The target was the cobalamin biosynthesis protein CbiX from Campylobacterales.

Target sequence: MKAIIFIAHGSKKDKSNNEFKALVENISKNVKTYELKKAAFLELASPSIEETALEFIKKGAKDISFYPFFLNSGKHVLIDLPEIIDGLKKEYKDINFTLLEHFGKSKRIEEIILSDIE

Starting minibinder: GLTERMREKLEEMFEEIEKKSGGPEVIYFIKRFKELFKIIEENPGISLVLQRRLIRLVRSLQVDVMEDEEIDEEEYDKQIDELLKEIKEEIAQ

Every structure and effect described here came from prediction, and binding was never measured.

The first mutant was R56K, in binder helix 3. R56 had hydrogen-bonded to the backbone of target F41, L42 and A45 and packed against target E43 and S48. Predicted binding was far weaker, and the complex could not be modelled reliably. Lysine keeps the charge, so the position probably needed arginine's broad guanidinium group, which can reach several backbone carbonyls at once.

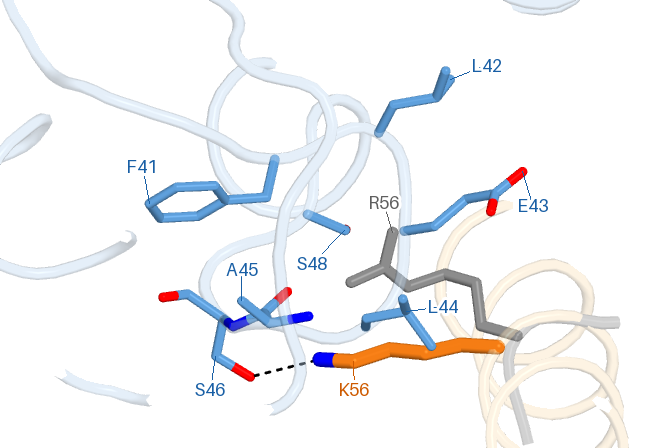
R56K beside target F41, L42 and A45, with the old side chain gray, the new one orange and target residues blue. The close-ups each come from a single predicted structure, whose polar contacts are dashed; the discussion ignores those that don't recur across predictions.

R5Y/R56K/D64R/Y76H combined that replacement with others. Binder R5 had formed a salt bridge with target E83, while binder D64 and Y76 both held target K12. The mutant scored far below the starting design and had no dependable pose. R56K alone had done as much, so little could be learned about its companions.

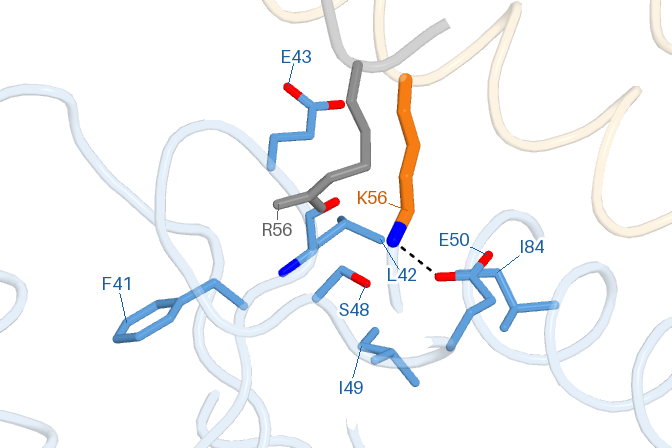
R56K near target F41, L42, E43 and S48.

F37Y/Q51R changed residues in binder helices 2 and 3, neither in steady contact with the target. The pair was predicted to boost binding and became the incumbent. R51 formed a salt bridge with target E91, while Y37 made no lasting contact. Binder R5 also gained packing on target I79, and binder K9 lost its bridge to target E83. The new charge pair was the likeliest benefit, though neither replacement was tested alone.

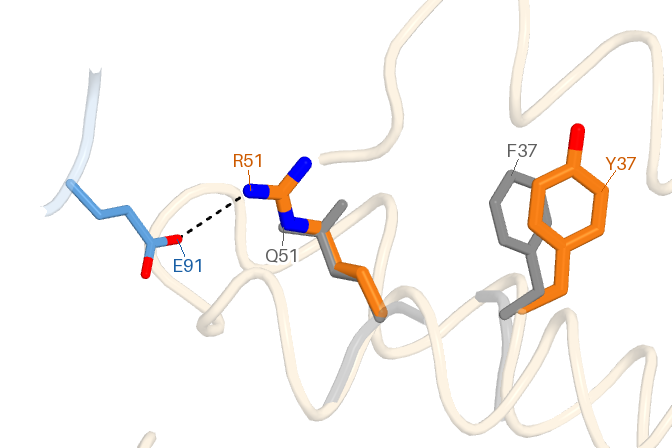
Q51R and F37Y, shown with target E91.

L48P replaced a helix 3 leucine that packed against target G87 and L88 and made a backbone hydrogen bond to target E91. The modelled interaction got much weaker. P48 kept only the G87 contact, and the bridges from binder R51 to target E91 and binder R53 to target E51 disappeared. Proline's short reach and lack of an amide hydrogen plausibly unseated this end of the helix.

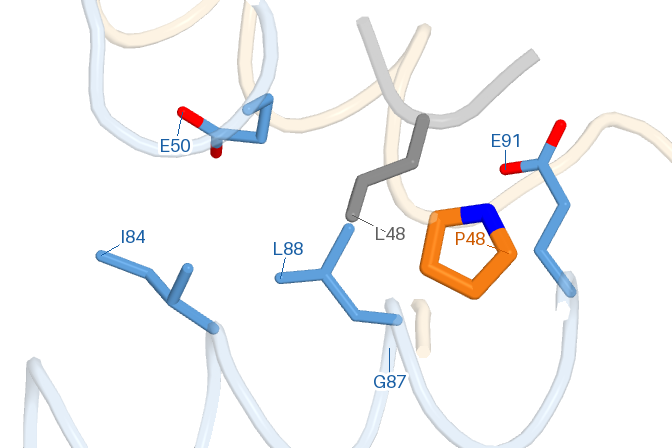
L48P among target I84, G87, L88 and E91.

In R5K/V63W, the outgoing R5 had bridged target D80 and E83, packed on I79 and lain near the like-charged target K75. Binder V63 had rested against target K12 and L44. Predicted binding was sharply weaker, with no trustworthy placement of the binder. Tryptophan may have been too bulky, or lysine a poorer partner for the acids.

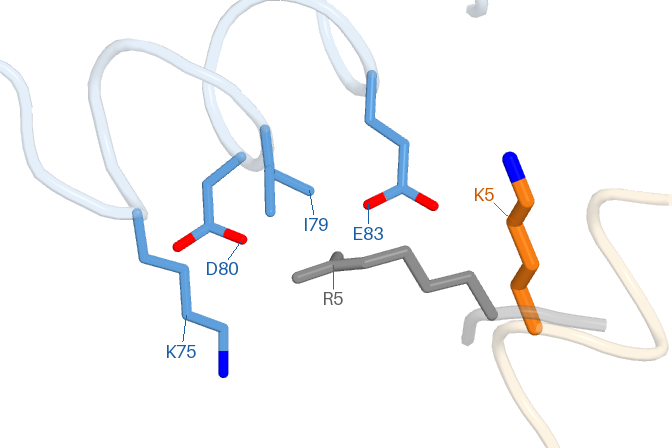
R5K laid onto the incumbent's pose, near target K75, I79, D80 and E83.

T3V altered a residue in the binder's N-terminal loop that only grazed target E83. It was predicted to diminish binding greatly. V3 made no steady contact, and binder L2 packed on E83. Binder R5 moved away from target K75 but lost target D80, and binder R51 lost target E91. The threonine hydroxyl may have capped helix 1 and so helped position it.

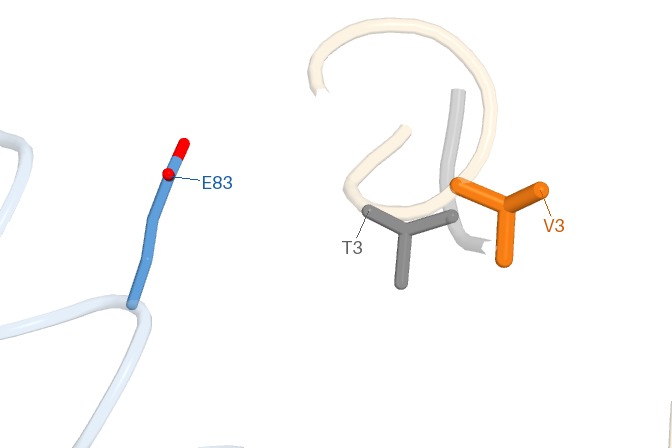
T3V beside target E83.

R5W/R52Q removed the arginine at target D80 and E83 along with binder R52, which had bridged target E50, packed on I84 and hydrogen-bonded to the L42 backbone. This mutant scored far below the incumbent and yielded no reliable complex. Losing positive charge opposite these acids was a likely cause, though either replacement could have been responsible.

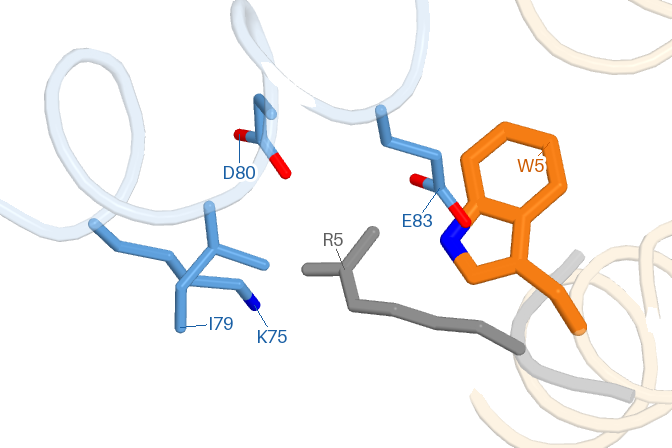
R5W placed on the incumbent's pose, with target I79, D80 and E83.

S47R lay in the binder loop before helix 3, where serine had brushed target E91. Predicted binding was stronger, and the mutant took over as the incumbent. R47 lightly touched target L54, E91 and Y92. No salt bridge appeared, so longer reach and general attraction to the acidic surface were tentative explanations.

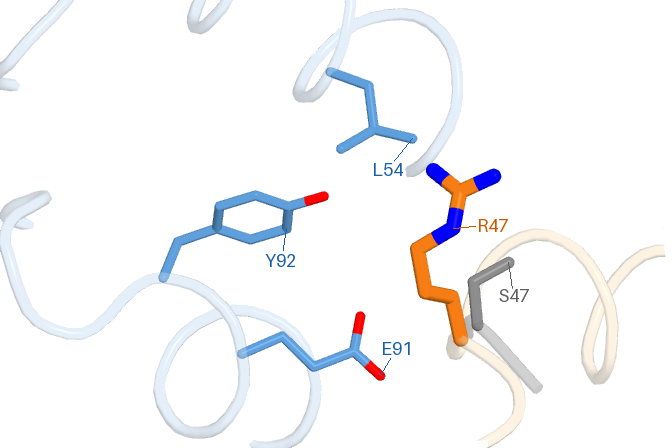
S47R near target L54, E91 and Y92.

I46Q/R51L/R53F/S60F followed. Binder I46 had skimmed target E91, R51 and R53 had bridged target E91 and E51 respectively, and S60 had hydrogen-bonded to target K12. The set was predicted to weaken binding severely, and the pose became uncertain. Trading polar partners for hydrophobic side chains probably suited this charged surface poorly, but no single replacement could be blamed.

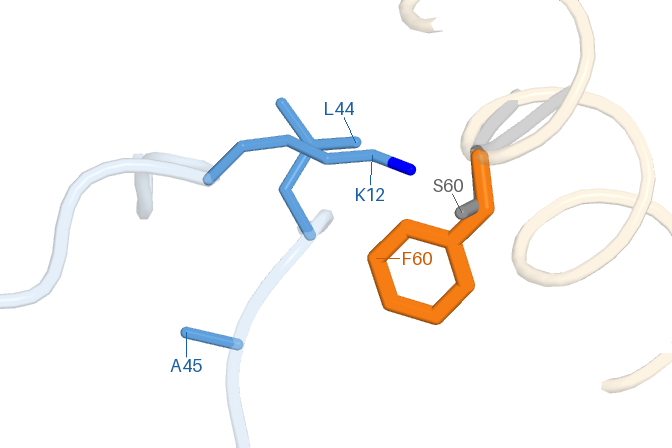
S60F overlaid on the incumbent's pose, beside target K12, L44 and A45.

M13L/D64S changed a helix 1 methionine with no steady target contact and the aspartate bridging target K12. The modelled interaction got weaker. S64 still hydrogen-bonded to K12, L13 stayed off the target, and binder K9 lost a bridge to target D80. A neutral hydroxyl was probably a lesser partner for lysine than a carboxylate, although M13L may have contributed.

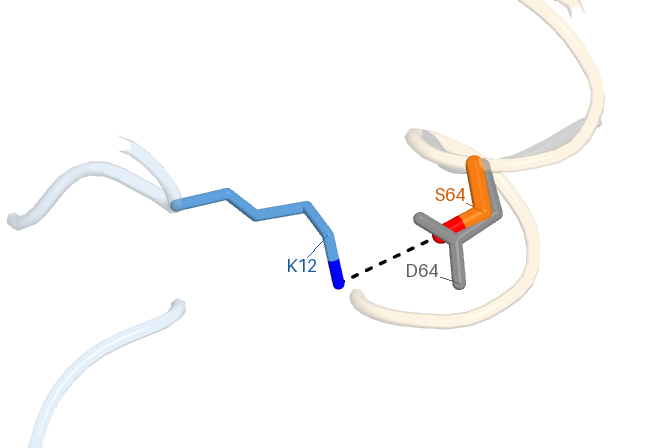
D64S next to target K12.

L48V returned to the binder leucine, which now packed against target I84, G87 and L88 and retained its backbone bond to E91. The mutant scored below the incumbent. V48 kept that bond and packed on L88 and E91, but no longer reached I84 or G87. As with proline, a shorter side chain seemed to cover this hydrophobic patch less well.

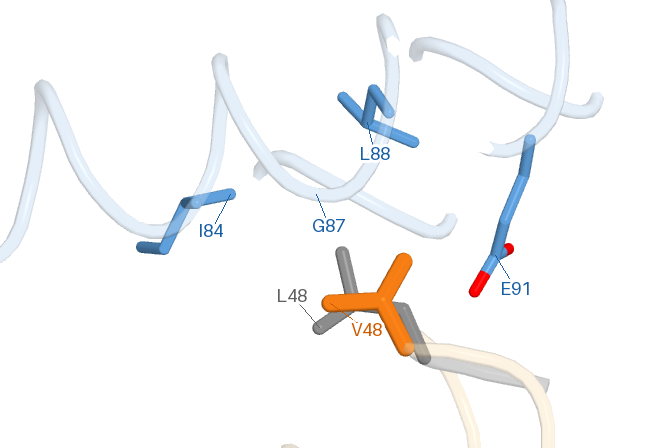
L48V against target I84, G87, L88 and E91.

K9R/R51Y replaced the binder residues bridging target D80 and E91, respectively. Predicted binding was much weaker. R9 switched to target E43, Y51 found no steady partner, and binder L48 lost its hold on target G87, L88 and E91. The R51 bridge may have helped keep that leucine seated.

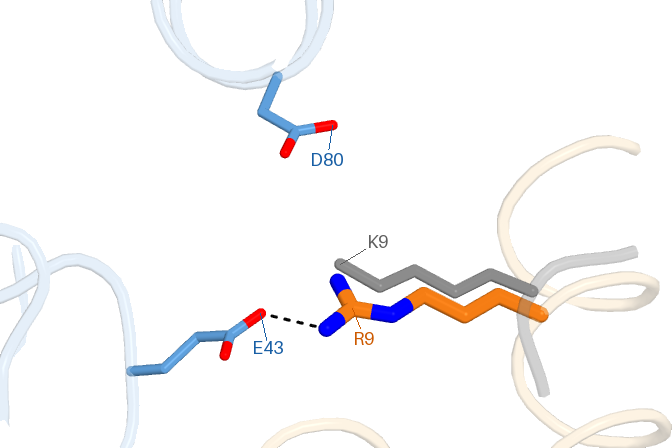
K9R with target E43 and D80.

R5L/D64N neutralized binder R5, which had bridged target D80 and E83, and binder D64, the partner of target K12. It was predicted to diminish binding substantially. L5 merely packed on E83, and N64 hydrogen-bonded to K12. Binder E67 and E69 picked up bridges to that lysine, while binder S60 lost its bonds to it. The new bridges apparently could not make up for the lost pairings.

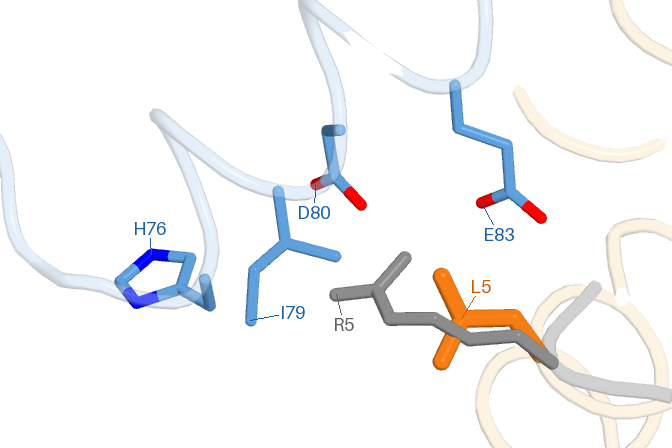
R5L near target I79, D80 and E83.

L10I swapped a helix 1 residue that had no steady target contact. Predicted binding was essentially unchanged, and the incumbent stayed. I10 also remained off the interface, where a similar hydrophobic side chain seemed to serve equally well.

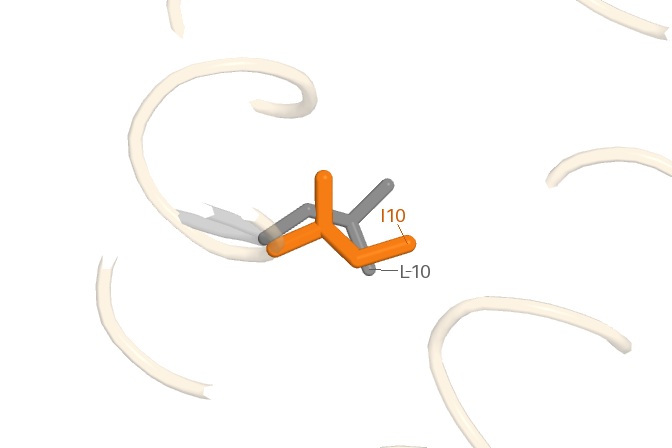
L10I, with no target residue close enough to draw.

R59M replaced a helix 3 arginine that packed on target E43 and formed a salt bridge with it. The modelled interaction got weaker. M59 packed on target E43 and L44. Binder K9 shifted from target D80 to E43, and binder V49 and R53 lost contact with target E51. The extra packing probably did not repay the lost charge.

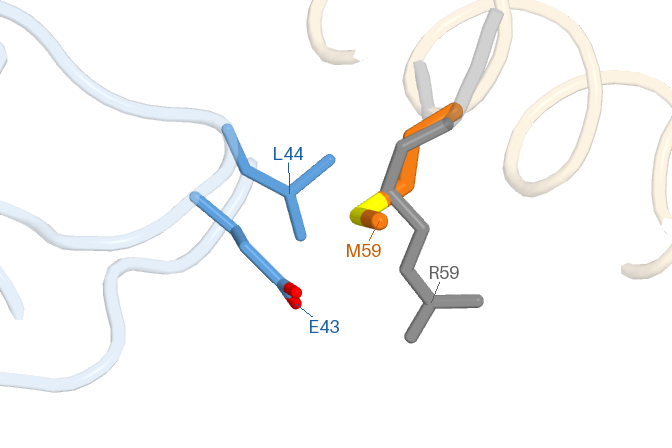
R59M beside target E43 and L44.

E12D shortened an acid in binder helix 1 that had no lasting contact with the target. It scored about level with the incumbent and was not adopted. D12 kept the charge and likewise stayed clear, which probably explained the tolerance.

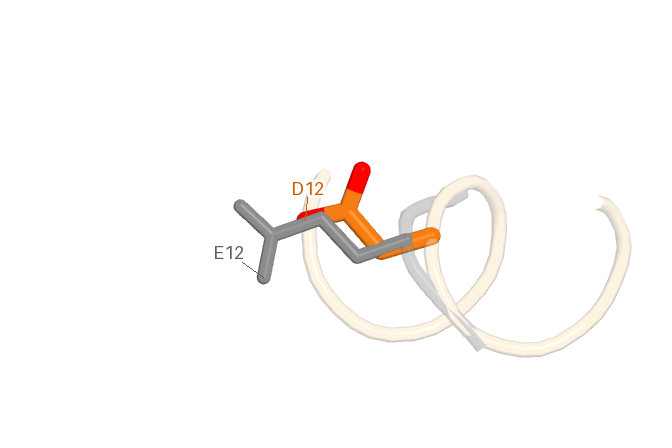
E12D, with no target residue in drawing range.

K9R was then tried alone, replacing the lysine that bridged target D80. Predicted binding hardly moved, and the incumbent was retained. R9 bridged both target E43 and D80, so an added bridge did not guarantee a gain. The result also pointed to R51Y as the main liability in K9R/R51Y.

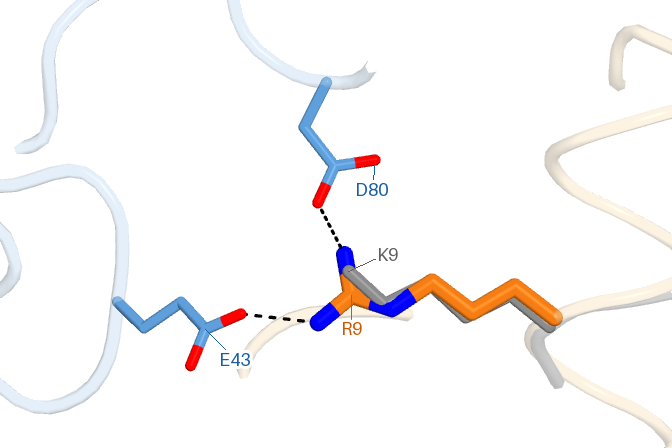
K9R shown with target E43 and D80.

M6E/K9R/G23A/I87L combined that swap with changes to binder M6, which grazed target E83, and binder G23 and I87, in a loop and helix 4 without steady target contacts. The mutant was predicted to strengthen binding and became the incumbent. R9 bridged target E43 in place of D80, E6 still grazed E83, and A23 and L87 stayed off the interface. These contacts did not explain the gain. Since K9R alone had been neutral, the others may have helped, perhaps by steadying the binder's fold.

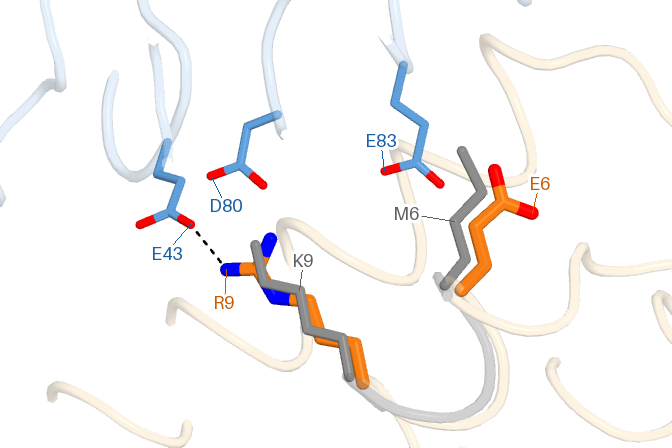
K9R and M6E near target E43, D80 and E83.

That mutant was the best overall. It carried M6E/K9R/G23A/F37Y/S47R/Q51R/I87L, had a confidently modelled interface, and showed far stronger predicted binding than the starting design.

Final sequence: GLTERERERLEEMFEEIEKKSGAPEVIYFIKRFKELYKIIEENPGIRLVLRRRLIRLVRSLQVDVMEDEEIDEEEYDKQIDELLKELKEEIAQ

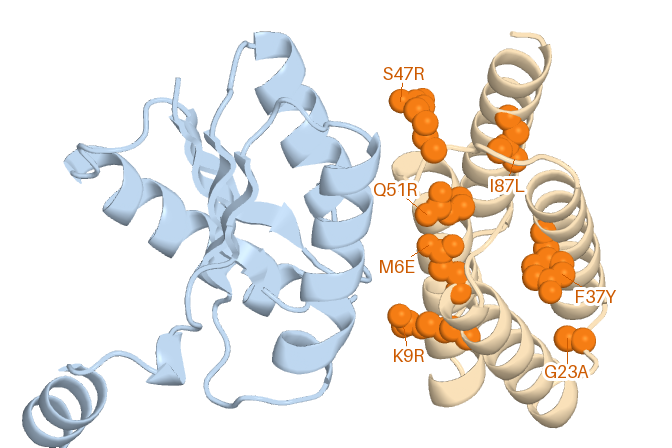
The final complex, with the target pale blue, the binder pale orange and side chains that differ from the start as orange spheres.

The predictions favored a binder whose helix 3 presented arginines to a largely acidic surface. The clearest requirements were binder R56 against the backbone of target F41, L42 and A45, binder L48 on target I84, G87 and L88, and binder R59 at target E43. Arginine was also favored at binder positions 47 and 51, near target E91. Combined mutants gave less direct support for binder R5 at target E83, binder R52 at target E50, and a polar, acidic setting for target K12, supplied by binder S60, D64 and Y76 with the compact V63 alongside. Binder position 9 accepted lysine or arginine, and positions 10 and 12 tolerated conservative swaps. The predictions argued against lysine at binder position 56, valine or proline at 48, valine in place of the possible helix cap T3, and neutral side chains in place of the main salt bridges.